Interface swaps in a nanobody designed against a Sphingomonas MPN domain-containing protein

The starting design is a 118-residue nanobody, modelled with its three CDR loops and part of its framework against an MPN domain-containing protein from Sphingomonas. All structures and changes in binding are computed predictions, not measurements.

Target sequence: MAVILLPEQAGTVLGSSADAIMLFAPLLENLTSEVLQIAHVDPAGALLGLSEAIIGDQDGVDLPIRGIVRDAVLLDASGVILAHNHPSGDPTPSRADLGATRRLGTALRALDIRIVDHLVCGGGHWRSFRALGLL

Starting design: QVKLEESGGGLVQAGGSLRLSCAASGRRSKVLNDGWFRQTPGKERELVAAINVILGLKHYADSVKGRFTISRDNAKSTVYLQMNSLKPEDTAVYYCAALYTTPEGTYWGPGTQVTVSS

Modelled complex:
Amino acid sequence: MAVILLPEQAGTVLGSSADAIMLFAPLLENLTSEVLQIAHVDPAGALLGLSEAIIGDQDGVDLPIRGIVRDAVLLDASGVILAHNHPSGDPTPSRADLGATRRLGTALRALDIRIVDHLVCGGGHWRSFRALGLL
Amino acid sequence: QVKLEESGGGLVQAGGSLRLSCAASGRRSKVLNDGWFRQTPGKERELVAAINVILGLKHYADSVKGRFTISRDNAKSTVYLQMNSLKPEDTAVYYCAALYTTPEGTYWGPGTQVTVSS
């Protein structure tokens, strides 16, 4: 189930990767395909809302840059946090993940919106683009 | 100010069970998510299990699926981790964490040692 915003979720501060992992992990459990979750945050890292989940196919999840930008602008976000799963169980970012993330970052930077992090879940293990130096 | 306190850790033989509890006290807003992390020396904390309080959705690390169960008693503001079929590789300090809906953010307990002997 994808939800743009639940009232009780608004204002939660996502100040670390652990905070984001705790938010996203229950939303990415038991998936047979790649799913992308997107959180929009203000300058303090407070959660403004979640985009509708984006479901991919066997070739992965394409980043719908238009939709992400639309939601970020409507929510007046200064940052986005991305998370997706690898059904394979390997949380290592793929070349496609890297390329898509860079393209999104270029688009968002033009609007003074940053990618705060991109988290990848596989087998219940998590990797952070920021911790890996990929942002 | 919120305080989280874990209990239920200790020494157990492989194949045994433990139930960890994490009680929240103090002034607090609504909790959004609870989680259990664990850490062994020389490694980063890893997520073991998480629960979204509103939706009831749960997540488990693959290494514990089928053996561990996270649950929450909302009336007592207490989250549990039932740990069955314990293995020596489950030995770690287990931390509870609670993500709140307002600027309080995430609070952590001080951790409880779980030691599984072969």
């Amino acid at each position: 189930m994808a939800v743009i915003l639940l009232p009780e979720q608004a204002g939660t501060v996502l100040g670390s990767s652990a905070d984001a992992i705790m938010l996203f992990a229950p939303l990415l459990e038991n998936l047979t395909s790649e799913v992308l979750q997107i959180a929009h945050v203000d300058p303090a890292g407070a959660l403004l809302g979640l985009s509708e989940a984006i479901i991919g196919d066997q070739d992965g999840v394409d980043l719908p840059i238009r939709g992400i930008v639309r939601d970020a602008v409507l929510l007046d976000a200064s940052g986005v946090i991305l998370a997706h799963n690898h059904p394979s169980g390997d949380p290592t970012p793929s070349r496609a993940d890297l390329g898509a993330t860079r393209r999104l970052g270029t688009a968002l930077r033009a609007l003074d919106i940053r990618i705060v992090d991109h988290l990848v879940c596989g087998g219940g293990h998590w990797r952070s683009f920021r911790a890996l130096g990929l942002l | 100010q919120v305080k989280l306190e874990e209990s239920g850790g200790g020494l157990v033989q492989a194949g045994g069970s433990l139930r960890l509890s994490c009680a929240a006290s103090g002034r607090r807003s609504k909790v959004l998510n609870d989680g259990w992390f664990r850490q062994t020396p020389g490694k980063e904390r890893e997520l073991v299990a998480a629960i979204n309080v509103i939706l009831g959705l749960k997540h488990y690390a693959d290494s514990v699926k089928g053996r561990f169960t996270i649950s929450r008693d909302n009336a007592k503001s207490t989250v549990y981790l039932q740990m069955n079929s314990l293995k020596p590789e489950d030995t770690a300090v287990y931390y509870c964490a609670a993500l709140y809906t307002t600027p309080e953010g995430t609070y952590w307990g001080p951790g409880t040692q779980v030691t599984v002997s072969s």

Numbering runs sequentially along each chain, not by an antibody scheme, and residues belong to the binder unless marked as the target's.

N33, F37, A97 and L99 gather around target M22, on a helix, while A50, N52 and L57 of CDR2 cover target P26. CDR3 forms backbone hydrogen bonds with a target loop at T12, and H59, Y60 and K65 make polar contacts with target E29. Each mutant is compared with its parent, the best design so far.

1. D34E+P103R improves the modelled interface. In CDR3, proline only grazes target G11 and V13, whereas the longer, positively charged arginine rests on V13 and forms a salt bridge with target D42. Position 34 stays at the fringe of target M22, and K30 gains contact with target E8. The contacts suggest arginine as the cause, although neither swap is tested alone. This mutant becomes the parent.

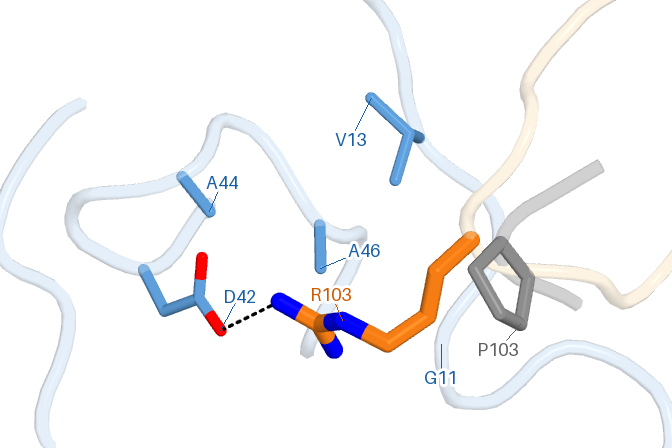
P103R near target G11, V13 and D42, with the old side chain gray, the new one orange and target residues blue. Each close-up shows one of several predicted models, with close polar atoms joined by dashes; some don't hold up in repeat predictions, and the text doesn't count them.

2. With G35T+K58R+L99V+Y100I, the modelled interface deteriorates sharply, and no reliable pose emerges. In the parent, L99 lies against target T12, while the other three residues make only glancing contact. The shorter valine may fail to reach the target, but any of the swaps could contribute.

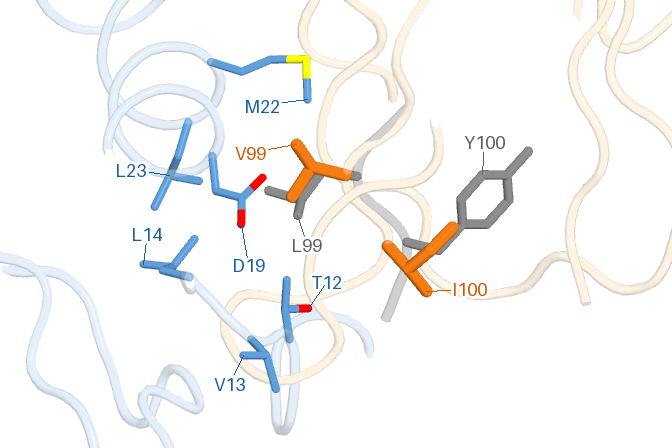
L99V+Y100I placed on the parent's pose, near target T12, D19, M22 and L23.

3. G35E+A50G causes a large deterioration, leaving the binder's placement uncertain. G35 of CDR1 sits at the edge of target M22, where glutamate would add bulk and charge beside a nonpolar side chain. Glycine at 50 removes the methyl group that meets target P26. Either change could be costly.

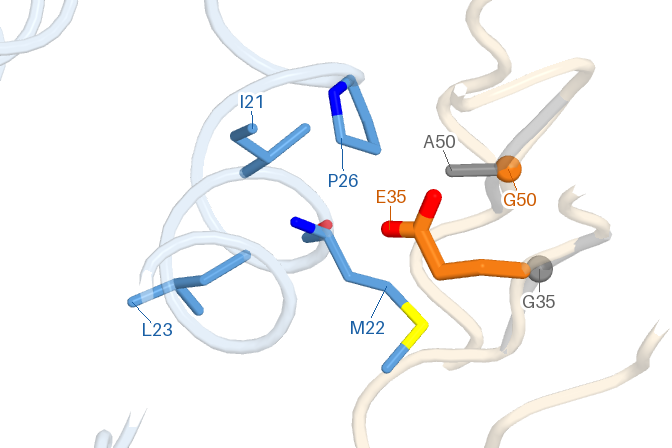
G35E+A50G placed on the parent's pose, near target M22 and P26.

4. L99N+R103K makes the modelled interface much worse, with no dependable pose. Asparagine puts a polar amide where leucine offers a hydrocarbon surface to target T12. Lysine keeps the charge of R103 but may not reproduce its fit against target V13 and D42.

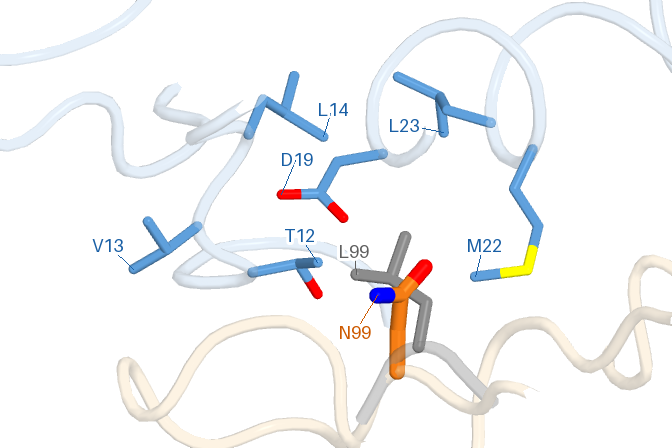
L99N among target T12, D19, M22 and L23.

5. Under I54N+T106Y, the modelled interface deteriorates severely, and the binder cannot be placed with confidence. The parent's I54 contacts target L6 and E8, and T106 hydrogen-bonds to target D19 while touching M22. Asparagine may weaken the nonpolar contact, and tyrosine may be too large to stand in for threonine against the helix.

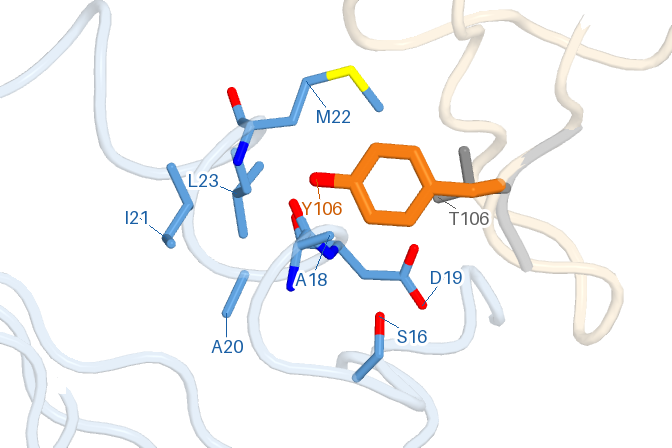
T106Y placed on the parent's pose, near target A18, D19 and M22.

6. N52I+H59Y brings a steep deterioration and no trustworthy pose. In the parent, N52 rests on target P26, and H59 hydrogen-bonds to target E29 and the backbone of target A25. Tyrosine probably cannot match that geometry, and the branched isoleucine may also fit poorly.

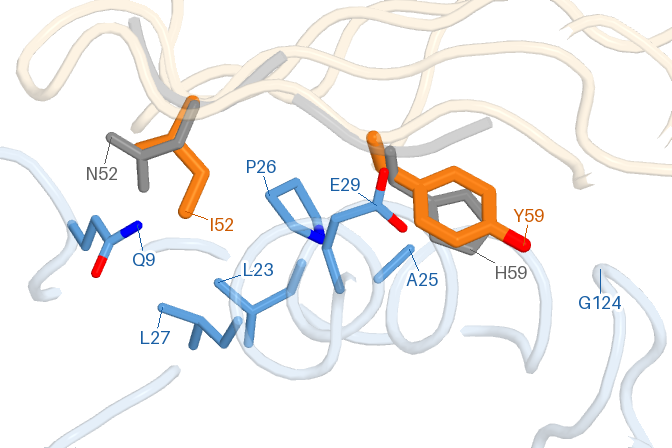
N52I+H59Y beside target A25, P26 and E29.

7. With N52M+T102G, the modelled interface improves greatly. Position 52 still meets target P26, now through a flexible, nonpolar side chain that plausibly suits the proline ring. G102 keeps the backbone hydrogen bond to target V13, which needs no side chain, and L55 gains contact with target L6. The two effects cannot be separated, and both swaps pass into the new parent.

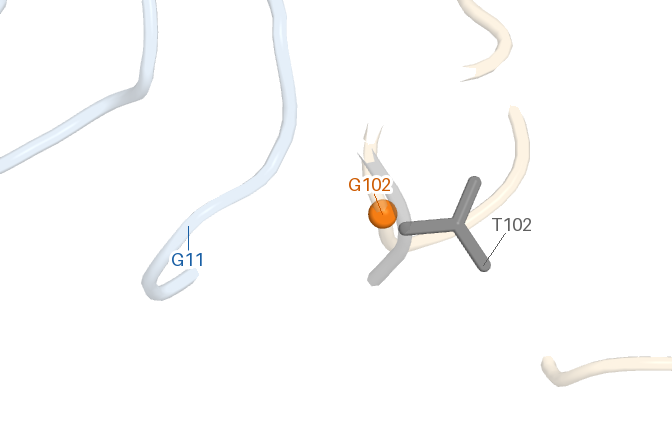
T102G beside target G11.

8. E34D+K58N leaves the modelled interface essentially unchanged. Before and after, position 34 only skims target M22, and position 58 target P26 and E29. L99 picks up target L23, while K30 loses target E8 and K65 loses a hydrogen bond to target N30. The parent is retained.

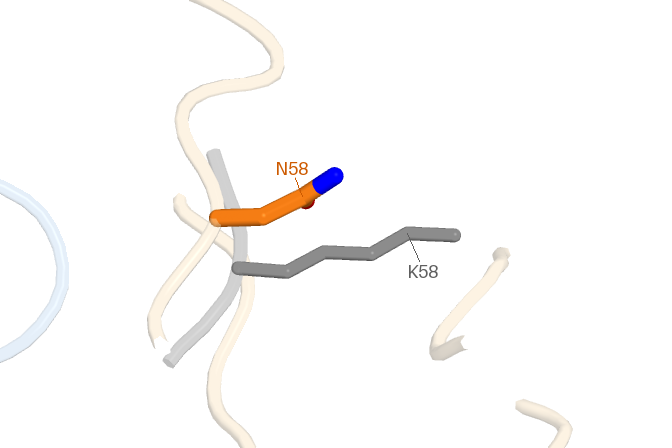
K58N, with no target residue close enough to be drawn.

9. After K30R+E34D, the modelled interface is about the same. In CDR1, arginine does not hold the contact that lysine makes with target E8, and position 34 remains peripheral. T106 gains contact with target M22. The contact from position 30 appears dispensable, and the parent stays.

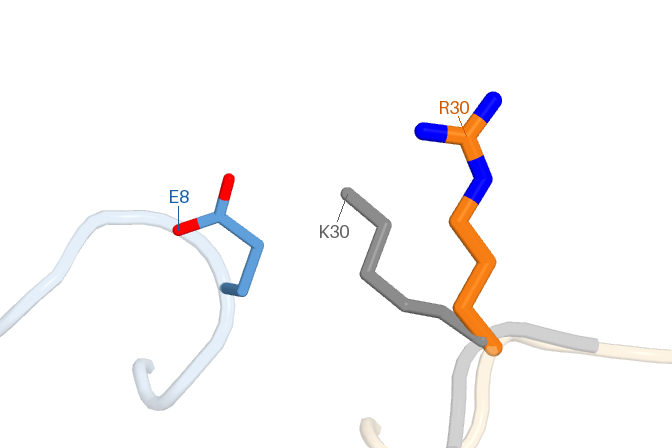
K30R and target E8.

10. N33S+K58N makes the modelled interface deteriorate. Like asparagine, serine lies against target M22 and hydrogen-bonds to its backbone, and position 58 stays marginal. Elsewhere, L47 loses target I21 and L99 gains target L23. These contacts do not clearly explain the decline.

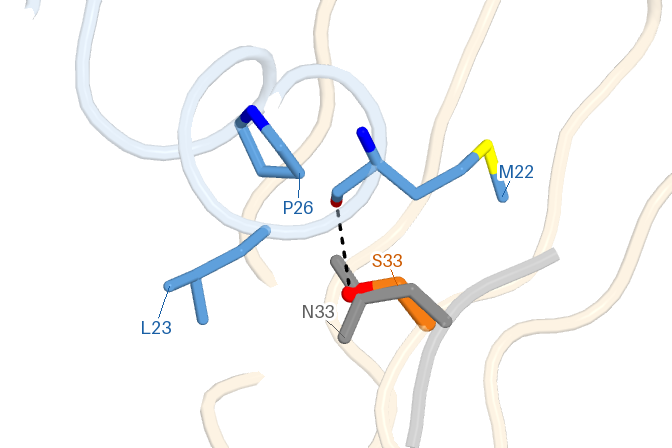
N33S beside target M22, L23 and P26.

11. With E34K+L99F+Y100M+G102E, the modelled interface deteriorates heavily, and no credible pose remains. Phenylalanine may crowd the space that L99 fills against target T12 and D19. Glutamate adds bulk and charge where G102 pairs with the backbone of target V13. Positions 34 and 100 have little contact in the parent, but cannot be excluded as causes.

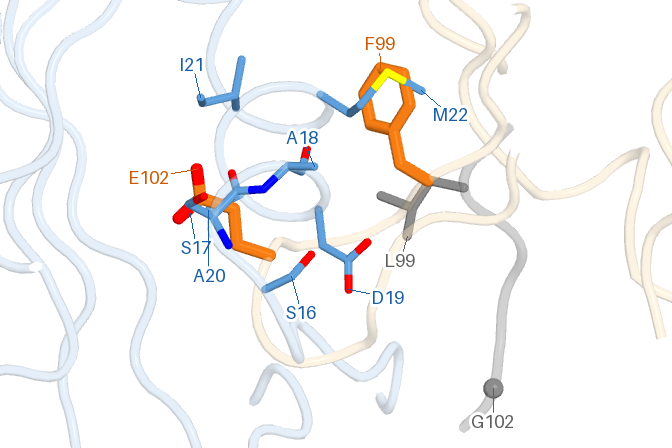
L99F+G102E placed on the parent's pose, near target A18, D19 and M22.

12. K30R+E104R produces no appreciable change in the modelled interface. Here R30 forms a salt bridge with target E8, and R104 reaches target V13, whereas glutamate has no stable contact. L99, Y100 and T101 also gain contacts. However, L55 leaves target L6, and the backbone bonds from D62 to target G123 and from G102 to target V13 disappear. Gains and losses may cancel, and the parent stays.

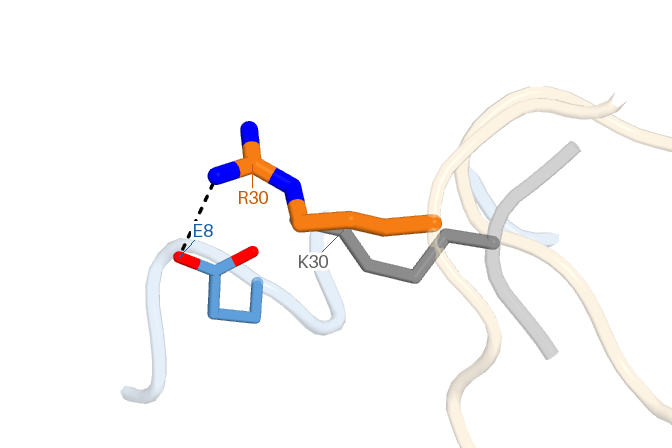
K30R and target E8.

13. L32P+G35Y leads to a large deterioration, with the pose unresolved. The parent's L32 lies across target E8, Q9 and T12. Proline would shrink that contact and constrain the CDR1 backbone, while tyrosine at 35 may find too little room near target M22.

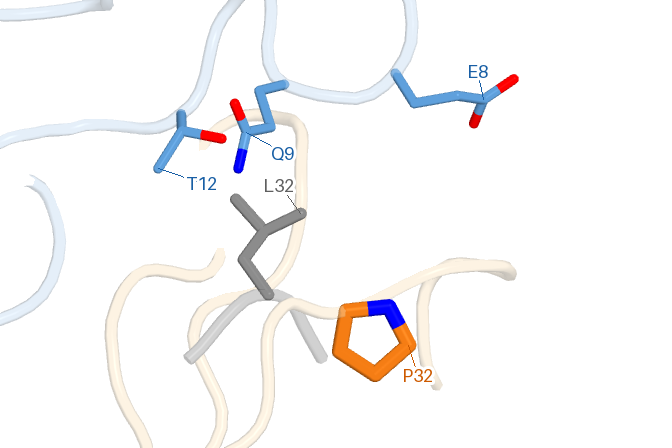
L32P beside target E8, Q9 and T12.

14. For L99T+R103E, the modelled interface deteriorates sharply. Threonine loses leucine's hold on target T12 and D19, and E103 only brushes target V13, on which arginine rests. The hydrogen bonds from N33 to the backbone of target M22 and from G102 to target V13 also vanish. Although T101 and E104 gain contacts, the pattern suggests that CDR3 sits less securely.

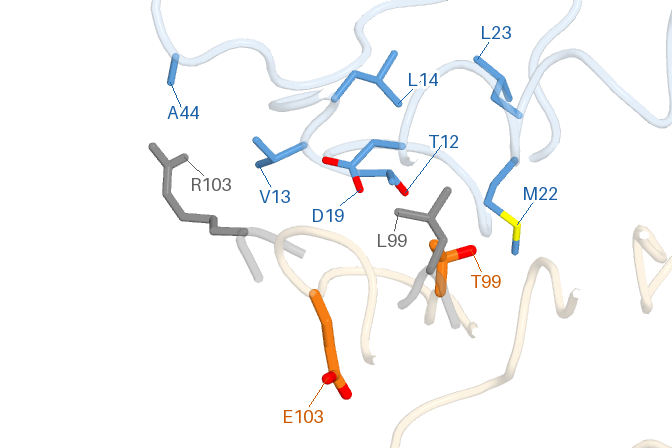
L99T+R103E near target T12, V13, D19 and M22.

15. G35M+A50H makes the modelled interface far worse and yields no reliable placement. Both parent residues are small and lightly engaged, G35 with target M22 and A50 with target A25 and P26. Light contact need not mean free space, and larger side chains here may crowd the target or the binder's own fold.

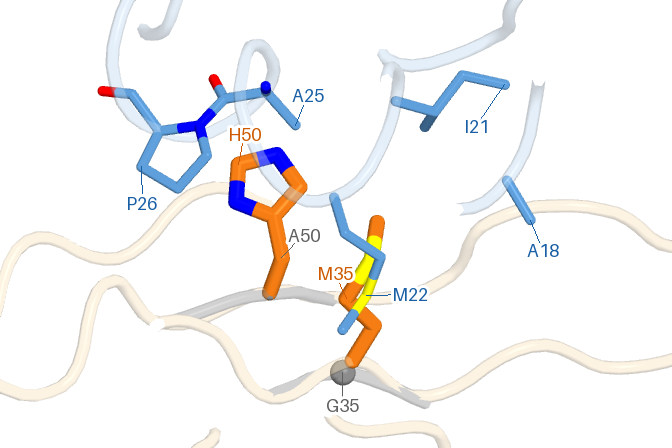
G35M+A50H placed on the parent's pose, near target M22, A25 and P26.

16. With N33S+E34D+L57R+K58N, the modelled interface improves. Where L57 scarcely reaches target P26 and L27, arginine lies along L27, hydrogen-bonds to its backbone and forms salt bridges with target E29 and E52. S33 keeps the bond to the backbone of target M22 but loses the packing, and positions 34 and 58 stay peripheral. Framework E44 engages target H125 and R127, while L32, L47 and H59 give up some contact. The other three swaps have appeared in neutral or worse mutants, so a positive charge at this acidic patch is the likeliest source of the gain. All four are carried forward.

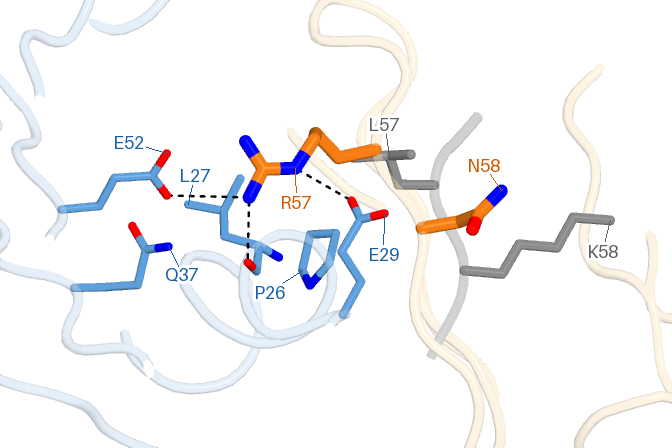
L57R+K58N near target L27, E29 and E52.

17. N58F+L99K+R103Q+G105S causes a severe deterioration, with no convincing pose. In this parent, L99 nestles among target T12, D19, M22 and L23, a largely nonpolar site that probably suits lysine poorly despite the aspartate. Glutamine may also weaken the contact of position 103 with target V13. Positions 58 and 105 have only slight contact in the parent.

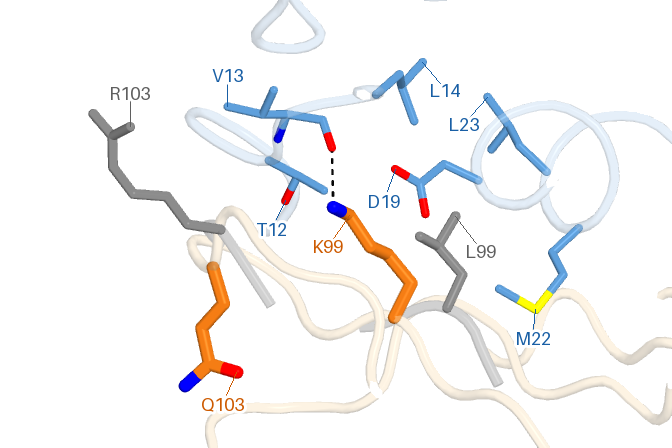
L99K+R103Q near target T12, V13, M22 and L23.

18. Under R57N+Y100N, the modelled interface deteriorates. The short, neutral N57 touches target P26 but loses arginine's salt bridges and its bond to target L27, while position 100 still only grazes target T12. E46, M52 and H59 gain contacts, but E44 releases target H125 and L47 loses its backbone bond to target G124. Removing the arginine is the likelier cause, and the parent is retained.

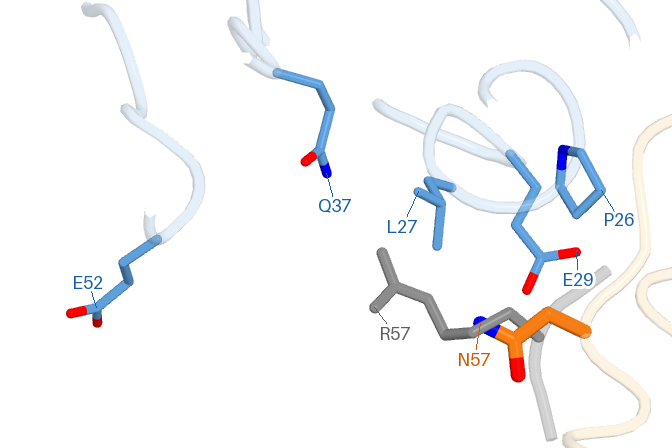
R57N near target P26, L27, E29 and E52.

The best design is mutant 16, whose modelled interface is confidently placed and greatly improved over the start. It carries N33S+N52M+L57R+K58N+T102G+P103R, with position 34 back at aspartate.

Final design: QVKLEESGGGLVQAGGSLRLSCAASGRRSKVLSDGWFRQTPGKERELVAAIMVILGRNHYADSVKGRFTISRDNAKSTVYLQMNSLKPEDTAVYYCAALYTGREGTYWGPGTQVTVSS

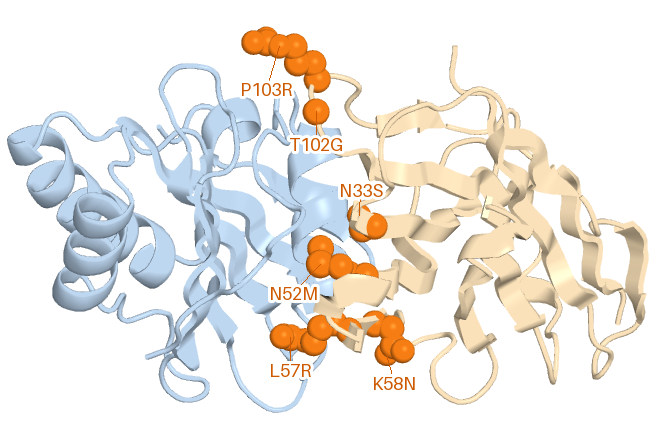
The final complex, with the target pale blue, the binder pale orange and side chains that differ from the start as orange spheres.

The predictions favor a binder that covers the target's helical surface with nonpolar side chains of the right size: F37, A97 and L99 around target M22, and A50 and M52 on target P26. Hydrogen bonds border this patch, from S33, H59 and T106, and from the backbone of G102 to the target loop at G11 and V13. At the rim, the predictions favor arginine at 57, facing target E29 and E52, and arginine at 103, over target V13. Framework E44, E46 and L47 extend the interface along target G124 to R127, while positions 30 and 34 tolerate swaps that preserve charge.

The predictions most consistently disfavor replacing L99 or adding a side chain at G35, since every such mutant is far worse. Mutants with proline at 32, glycine or histidine at 50, asparagine at 54, or tyrosine at 59 or 106 also fare badly. Because every swap comes with at least one other, these preferences for individual positions remain inferences.